# Designing a minibinder for a fungal peptidylprolyl isomerase

The target was a fungal peptidylprolyl isomerase.

Target sequence: MVNLTIEYLRHGDGVFFPKPGDAVKIHYTGKLQSGLVFDSSVERNDAFIMIIGRGRAIRGWEEAILQISLGSKVLLTVPPELAYGSRGFPPHIPPNATLLFEVELLELNGLGYTDPISTVGNGSHA

Starting minibinder: MKIKYYKAVLYPDGSIKYFLAFKDEDTNQYYIIEDGEIEPAMIPFFSKREATEEEIEEIKKYLQ

Predicted starting complex, target first:
Amino acid sequence: MVNLTIEYLRHGDGVFFPKPGDAVKIHYTGKLQSGLVFDSSVERNDAFIMIIGRGRAIRGWEEAILQISLGSKVLLTVPPELAYGSRGFPPHIPPNATLLFEVELLELNGLGYTDPISTVGNGSHA
Amino acid sequence: MKIKYYKAVLYPDGSIKYFLAFKDEDTNQYYIIEDGEIEPAMIPFFSKREATEEEIEEIKKYLQ
């Protein structure tokens, strides 16, 4: 059994979370389990904006992005039931494919993020 | 402003749903049109095709 999972590659601010109807600015890279990248905004150097909570993205994104705070970078494992299902999108997305996404929440309603921990330099625990 | 016109398919739950769409080529931002509203969107490269002349005319009504 494969469930939607959210693994943090970098924690966000822990304060500003997207709500349905919010505009989110995102970078992502999508991969099949084989490791094949089927799309990436990062390779184009071109983050995009979308409205979350309106069913415009696969269900796994609609669920996961509401759970991460501004500035988070996550690895999503999305089962086919929350992605493209038994239909897939041939030839690019096979039927019953589990998809992997690296997703970075760059802005929320125009509000950007600067990671305060990345500017410290030594991993202080205070 | 440079615009390229598309017809897009988005199916978040395995349902097929079609949108008239366009790209602002200066910013590379895609937009879809639903219920008379223009909305920024992510459209995978495999989920769209070039719009027909009729679809372009319809999209242009929203861009006035």

Every structure and outcome here reflects a model's prediction of the interface, and none was measured in a laboratory.

## Round 1: E34D and F45Y

Binder Glu34, on the third strand, formed a salt bridge with target Arg56, while the binder's loop residue Phe45 lay against target His92. With both swapped, predicted affinity held about level, and the starting design remained the baseline.

Asp34 kept the salt bridge. Tyr45 added a hydrogen bond to target His92 and contact with target Asp39. These conservative swaps apparently offered no net advantage.

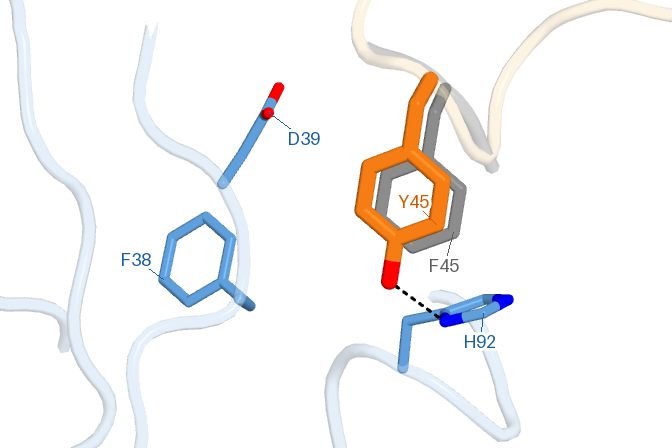
F45Y beside target Phe38, Asp39 and His92, with the old side chain gray, the new one orange and target residues blue. Each close-up shows one of several predicted models, with close polar atoms joined by dashes; only those that persist from model to model count as bonds in the text.

## Round 2: N28E and F46V

Binder Asn28, on the third strand, touched target Asp46. In the binder's loop, Phe46 nestled among target Phe38, Tyr84, Phe89, His92 and Ile93. Predicted affinity fell sharply, and the baseline stood.

The model could not place this variant reliably. Valine was probably too small for that largely aromatic pocket, and glutamate may have repelled the target's aspartate.

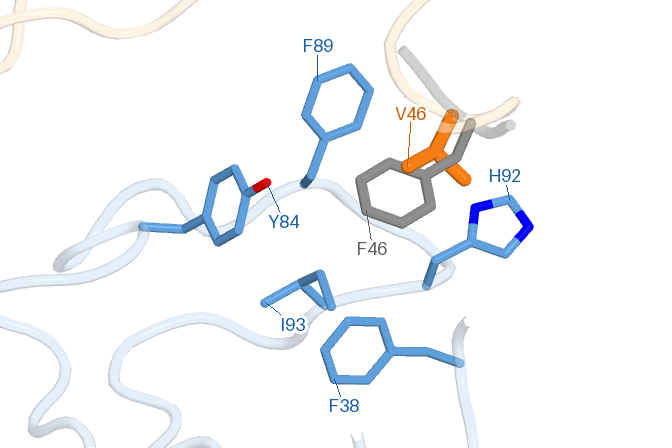
F46V, overlaid on the baseline pose, among target Phe38, Tyr84, Phe89, His92 and Ile93.

## Round 3: P12L, I16D and F46W

Binder Pro12, on the first strand, touched target Gly55, and binder Ile16, on the second, leaned against target Arg87. Binder Phe46 occupied the aromatic pocket. The swaps were predicted to strengthen binding, and this design became the baseline.

Leu12 reached target Arg56 as well as Gly55, and Asp16 formed a salt bridge with target Arg87. Trp46 kept the pocket contacts except target Tyr84. Elsewhere, binder Gly14 lost its backbone hydrogen bond to target Arg87, and binder Ile32 eased away from target Arg56. Charge pairing and a larger ring could both have helped, but their effects were not separated.

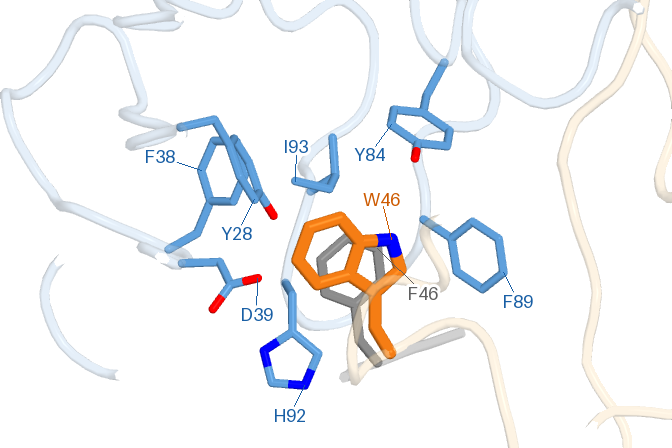
F46W with target Tyr28, Phe38, Asp39, Tyr84, Phe89, His92 and Ile93.

## Round 4: N28E, Q29D and E34H

Along the binder's third strand, Asn28 met target Asp46, and Glu34 rested against target Arg56. Binder Gln29 touched target Ile49 and hydrogen-bonded to its backbone. The variant scored far below the baseline and was dropped.

No dependable binding geometry emerged. Placing neighboring acids near target Asp46 may have caused repulsion, and aspartate lacks glutamine's reach and hydrogen-bond donor.

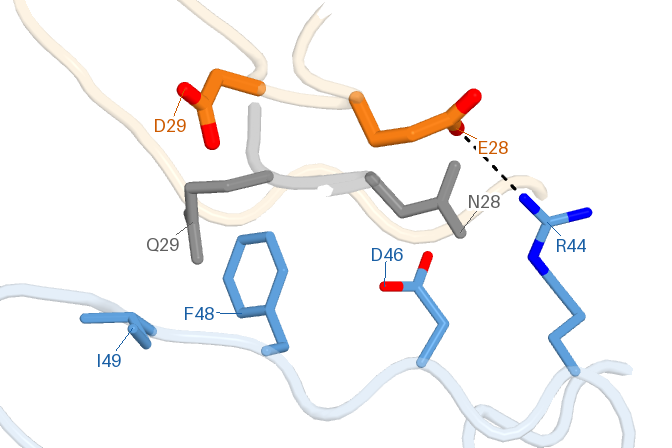
N28E and Q29D near target Arg44, Asp46, Phe48 and Ile49.

## Round 5: V9Y, E39K and S47N

Binder Val9, on the first strand, and Ser47, in the loop, only grazed target Phe89. Binder Glu39, on the fourth strand, formed salt bridges with target Arg54 and Arg56 and touched target Ile51. Predicted affinity dropped steeply, so the baseline was kept.

The complex was too uncertain to interpret. Putting a positive lysine beside the target's arginines was the likeliest problem, though the other swaps may have contributed.

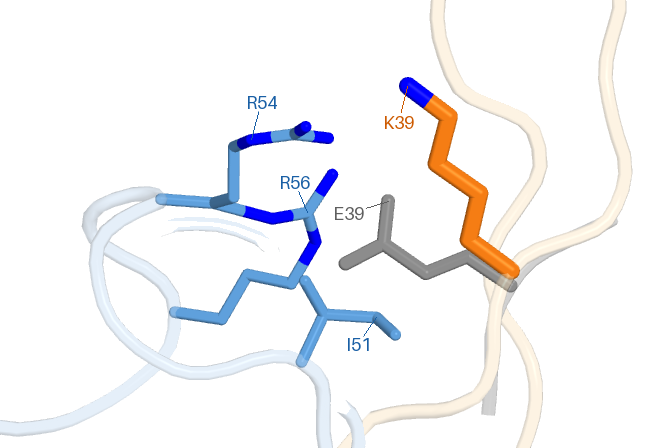
E39K near target Ile51, Arg54 and Arg56.

## Round 6: E39A and S47E

Binder Glu39 bridged target Arg54 and Arg56, while binder Ser47 brushed target Phe89. This pair was predicted to weaken binding greatly and was discarded.

Again the binder's placement was unresolved. Alanine cannot form salt bridges, suggesting that removing the acid could be costly even without reversing its charge. S47E remained a possible cause too.

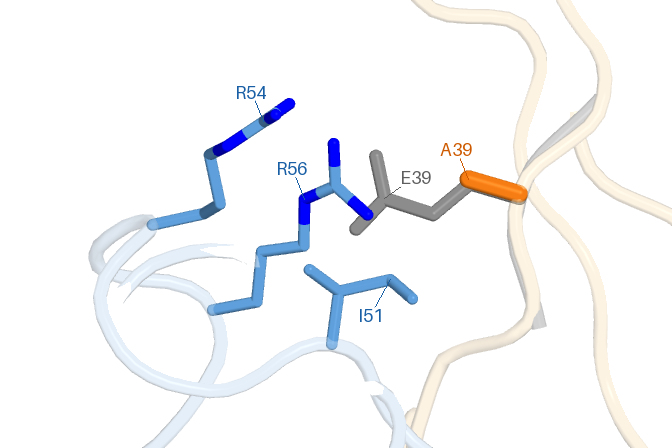
E39A near target Ile51, Arg54 and Arg56.

## Round 7: L12I, P44T and F45M

Binder Leu12 touched target Gly55 and Arg56. In the binder's loop, Pro44 skimmed target Tyr84, and Phe45 lay against target Asp39 and His92. The result scored below the baseline, which stayed in place.

Ile12 retained only target Gly55. Thr44 made faint contact with target Tyr28 and Asp39, as did Met45 with target Asp39 and Arg44. Losing the ring against target His92, leucine's reach or proline's rigidity could each explain the decline.

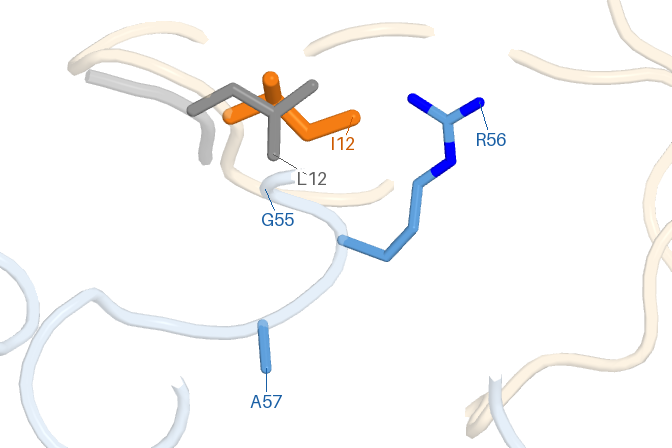
L12I beside target Gly55, Arg56 and Ala57.

## Round 8: E34L and A41L

Binder Glu34 contacted target Arg56, and the binder's loop residue Ala41 shared a backbone hydrogen bond with target Ile49. Predicted affinity fell a long way, and neither swap was retained.

The model found no convincing arrangement. A bulkier side chain at binder position 41 might have crowded the region where the backbones met, but that swap was not tested alone.

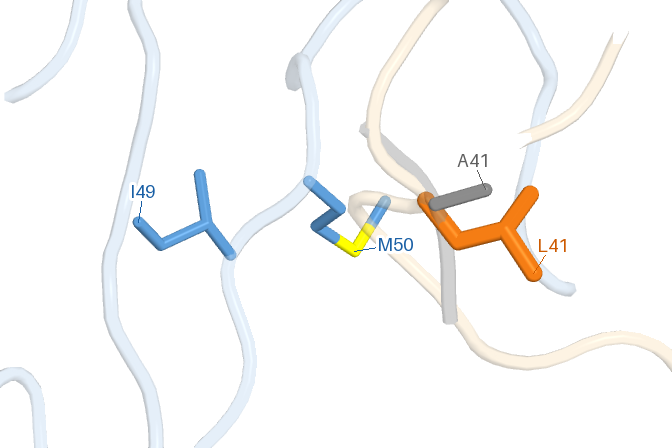
A41L, overlaid on the baseline pose, beside target Ile49 and Met50.

## Round 9: V9I, Y11P and E39A

On the binder's first strand, Val9 lightly touched target Phe89, and Tyr11 lay against target Tyr84 and Arg87. Binder Glu39 paired with target Arg54 and Arg56. The variant scored well below the baseline and was set aside.

Ile9 made firmer contact with target Phe89. Pro11 touched target Ile58 and Tyr84 but lost Arg87, and Ala39 had no consistent partner. The missing ring and salt bridges probably outweighed any gain, and proline may also have disturbed the strand.

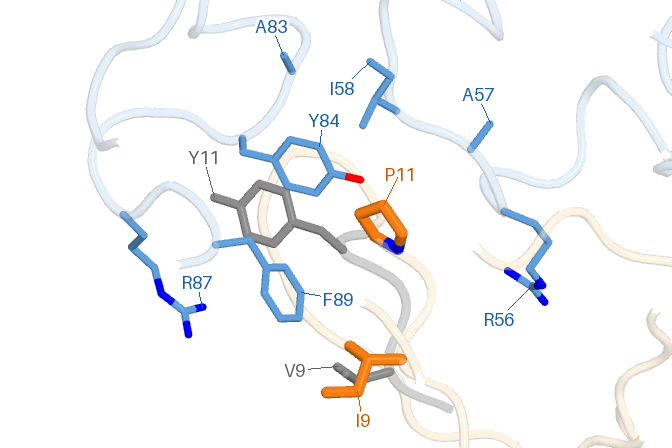
Y11P and V9I near target Arg56, Ile58, Tyr84, Arg87 and Phe89.

## Round 10: L10D, P44D and S47L

Binder Leu10, on the first strand, and the binder's Pro44 and Ser47 made only glancing contacts, with target Arg56, Tyr84 and Phe89 respectively. These swaps were predicted to weaken binding substantially, leaving the baseline unchanged.

Asp10 stayed peripheral, and Leu47 settled against target Phe89. Asp44 formed a salt bridge with target Arg44 but sat near the like-charged target Asp39. Binder Tyr11 gained hydrogen bonds to target Arg87 and Gly88, yet binder Ala41 lost its backbone bond to target Ile49, and binder Leu12 and Glu39 lost packing against target Arg56. The new contacts seemed to come at the expense of more useful ones.

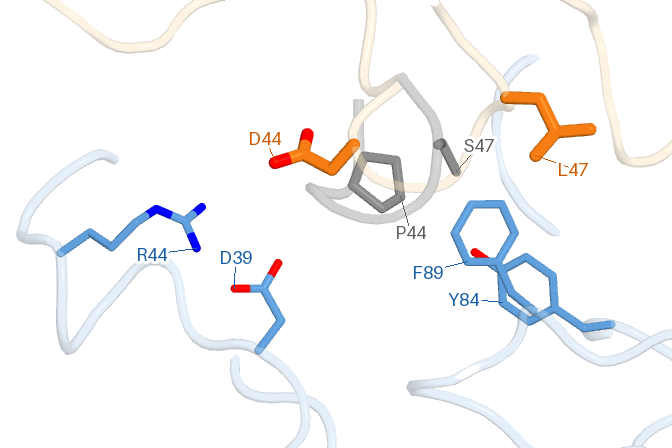
P44D and S47L near target Asp39, Arg44, Tyr84 and Phe89.

## Round 11: L10Y, A41L and F45Q

Binder Leu10 grazed target Arg56, binder Ala41 bonded to the backbone of target Ile49, and binder Phe45 touched target Asp39 and His92. A large fall in predicted affinity followed, and the baseline held.

Tyr10 remained marginal. Leu41 kept the backbone bond and reached target Arg56, so a broken bond could not explain this result. Gln45 traded its former partners for target Arg44, again suggesting that a ring against target His92 was useful.

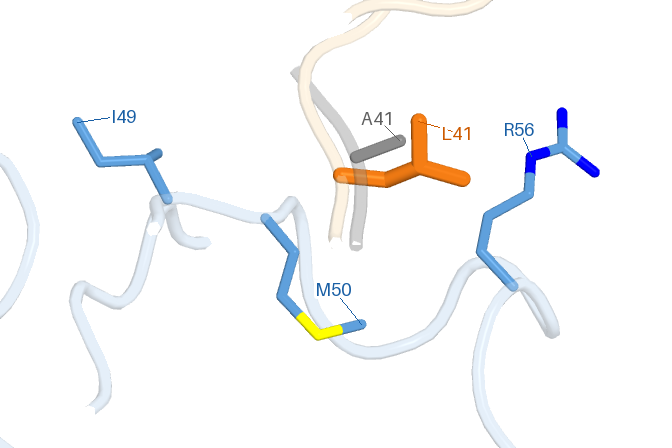
A41L beside target Ile49, Met50 and Arg56.

## Round 12: D16E and S47A

Binder Asp16 formed a salt bridge with target Arg87, and binder Ser47 sat at the edge of target Phe89. Predicted affinity fell, and the pair was not carried forward.

Glu16 and Ala47 preserved those contacts, while target Arg56 gained binder Ile32 as a partner and lost binder Leu12. The contacts gave no clear explanation for the drop.

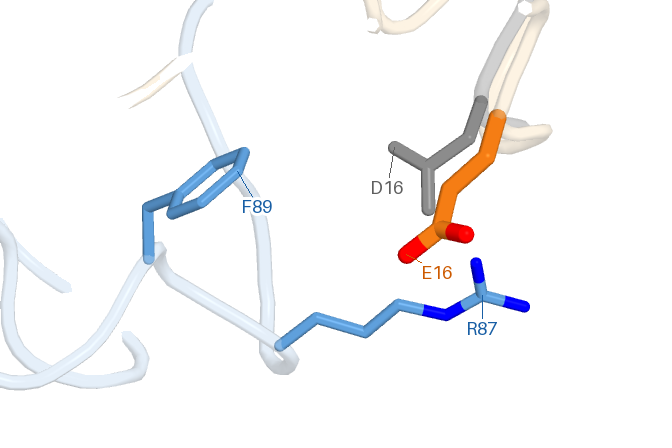
D16E near target Arg87 and Phe89.

## Round 13: I32L and E34F

On the binder's third strand, Ile32 just reached target Arg56, and Glu34 rested against it, without the salt bridge it had at the start. Predicted affinity rose, making this the new baseline.

Leu32, Phe34 and the unchanged binder Phe19 all pressed against target Arg56. Binder Glu39 kept its salt bridges but left target Ile51. Arginine offers a nonpolar stem and a flat, charged tip that can stack on aromatic rings, which may explain why this cluster suited it.

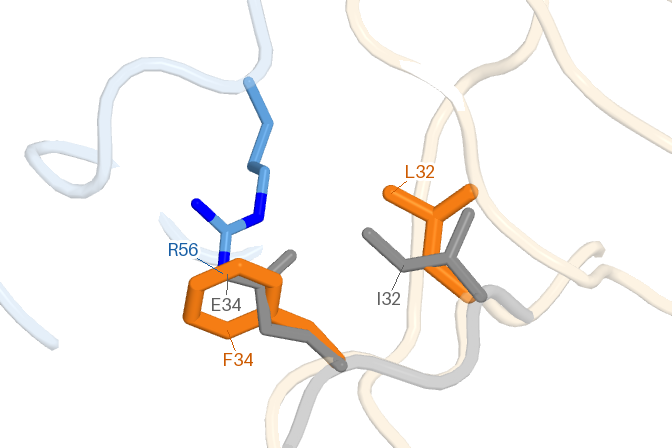
E34F and I32L around target Arg56.

## Round 14: Y11L and E39F

Binder Tyr11 contacted target Tyr84, Arg87 and Phe89, while binder Glu39 bridged target Arg54 and Arg56. The variant scored far below the baseline and was abandoned.

Its position on the target was uncertain. Leucine likely covered less surface than tyrosine, and phenylalanine could not replace the acid's charge pairing.

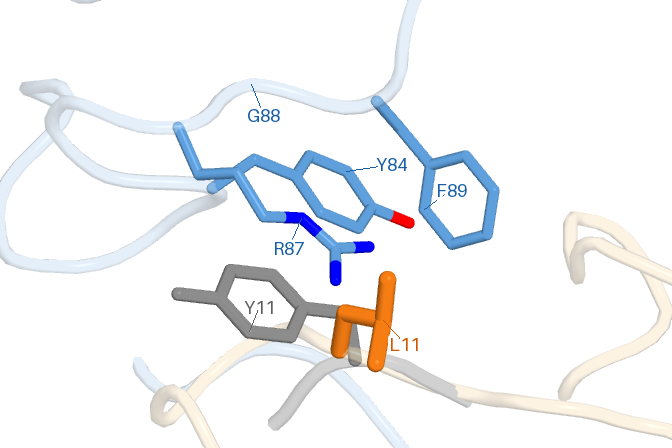
Y11L, overlaid on the baseline pose, near target Tyr84, Arg87, Gly88 and Phe89.

## Round 15: F34H, F45Y and S47D

Binder Phe34 lay against target Arg56, binder Phe45 against target Asp39 and His92, and binder Ser47 brushed target Phe89. Together the swaps were predicted to weaken binding, so the baseline stayed.

His34 hydrogen-bonded to target Arg56, and Tyr45 to target His92. Asp47 and binder Val9 touched target Phe89. However, binder Leu32 lost target Arg56, and binder Leu12 lost target Ala57. The added hydrogen bonds apparently did not make up for the looser packing.

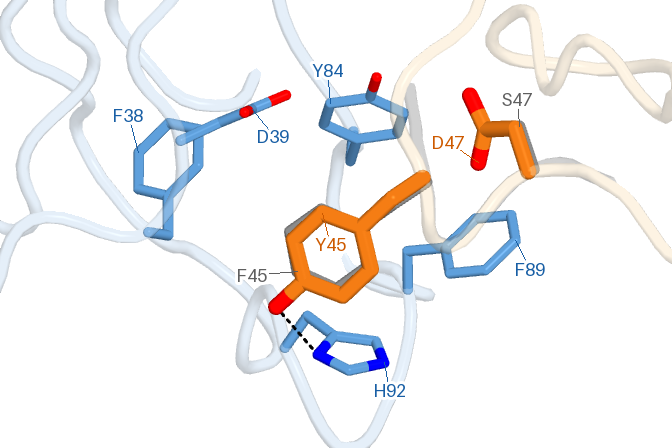
F45Y and S47D near target Phe38, Asp39, Tyr84, Phe89 and His92.

## Round 16: L32V and E39S

Binder Leu32 and Glu39 both touched target Arg56, with Glu39 forming salt bridges to it and to target Arg54. Predicted affinity plunged, and the baseline was retained.

The model did not settle on a reliable complex. Both swaps shortened side chains around target Arg56, and serine removed the negative charge, probably undermining packing and charge pairing together.

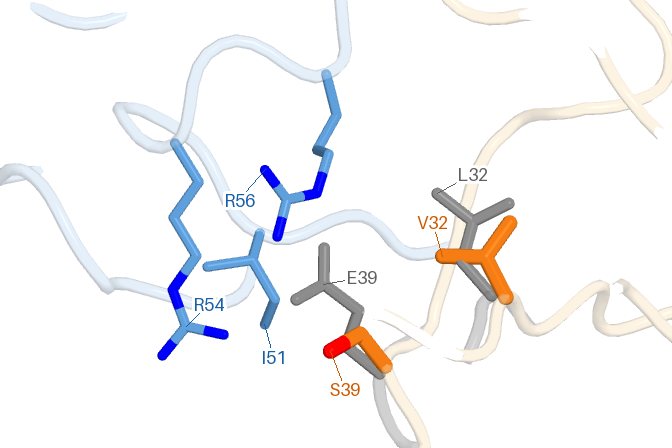
E39S and L32V, overlaid on the baseline pose, near target Ile51, Arg54 and Arg56.

## Round 17: N28A and F34L

Binder Asn28 touched target Asp46, and binder Phe34 leaned on target Arg56. This design scored below the baseline and was not kept.

Ala28 and Leu34 retained those partners, and binder Leu12 and Glu39 picked up target Gly55 and Ile51 respectively. But binder Phe19 lost target Arg56, and binder Trp46 lost target Asp39. Leucine may have supported the cluster around the arginine less well than a ring, though N28A could also have mattered.

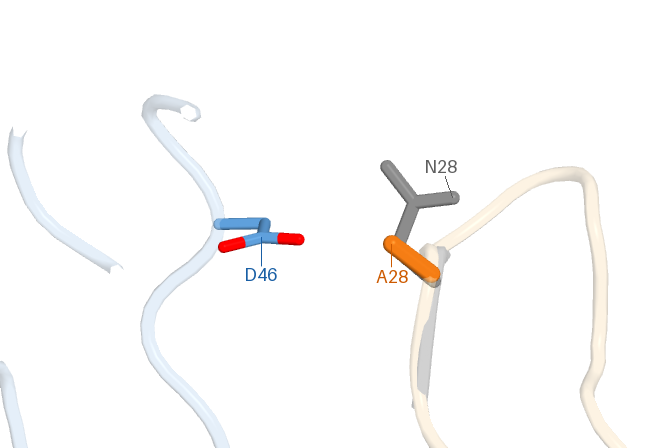
N28A beside target Asp46.

## The best design

The design from round 13, carrying P12L, I16D, I32L, E34F and F46W, was best overall. It scored far above the start, and its interface was predicted with confidence.

Final sequence: MKIKYYKAVLYLDGSDKYFLAFKDEDTNQYYLIFDGEIEPAMIPFWSKREATEEEIEEIKKYLQ

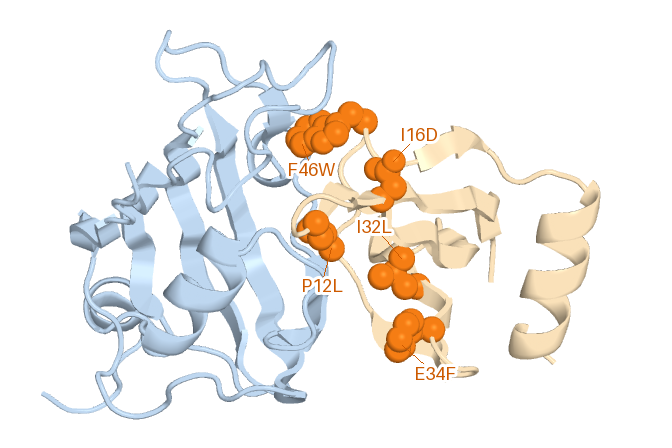
The final complex, with the target pale blue, the binder pale orange and side chains that differ from the start as orange spheres.

## What this target wanted from a binder

Because swaps always came in groups, these preferences were inferences. The predictions favored acids facing the target's arginines: binder Glu39 for Arg54 and Arg56, and binder Asp16 for Arg87. Every variant that replaced Glu39 scored far lower. They also favored nonpolar packing around target Arg56, supplied by binder Leu12, Phe19, Leu32 and Phe34.

Aromatic side chains suited the remaining surface. Binder Trp46 sat among target Phe38, Phe89, His92 and Ile93, binder Tyr11 covered target Tyr84, Arg87 and Phe89, and a ring at binder position 45 met target His92. Binder Gln29 and the small Ala41 hydrogen-bonded to the backbone of target Ile49. Binder Pro40 against target Ile49 and Ile51, and Met42 against target Phe48 and Trp61, were never varied.

The predictions argued against removing the acid at binder position 39, losing the rings at 11, 34, 45 or 46, enlarging Ala41, or placing acids near target Asp46. Extra hydrogen bonds and salt bridges did not raise predicted affinity when the established packing loosened alongside them.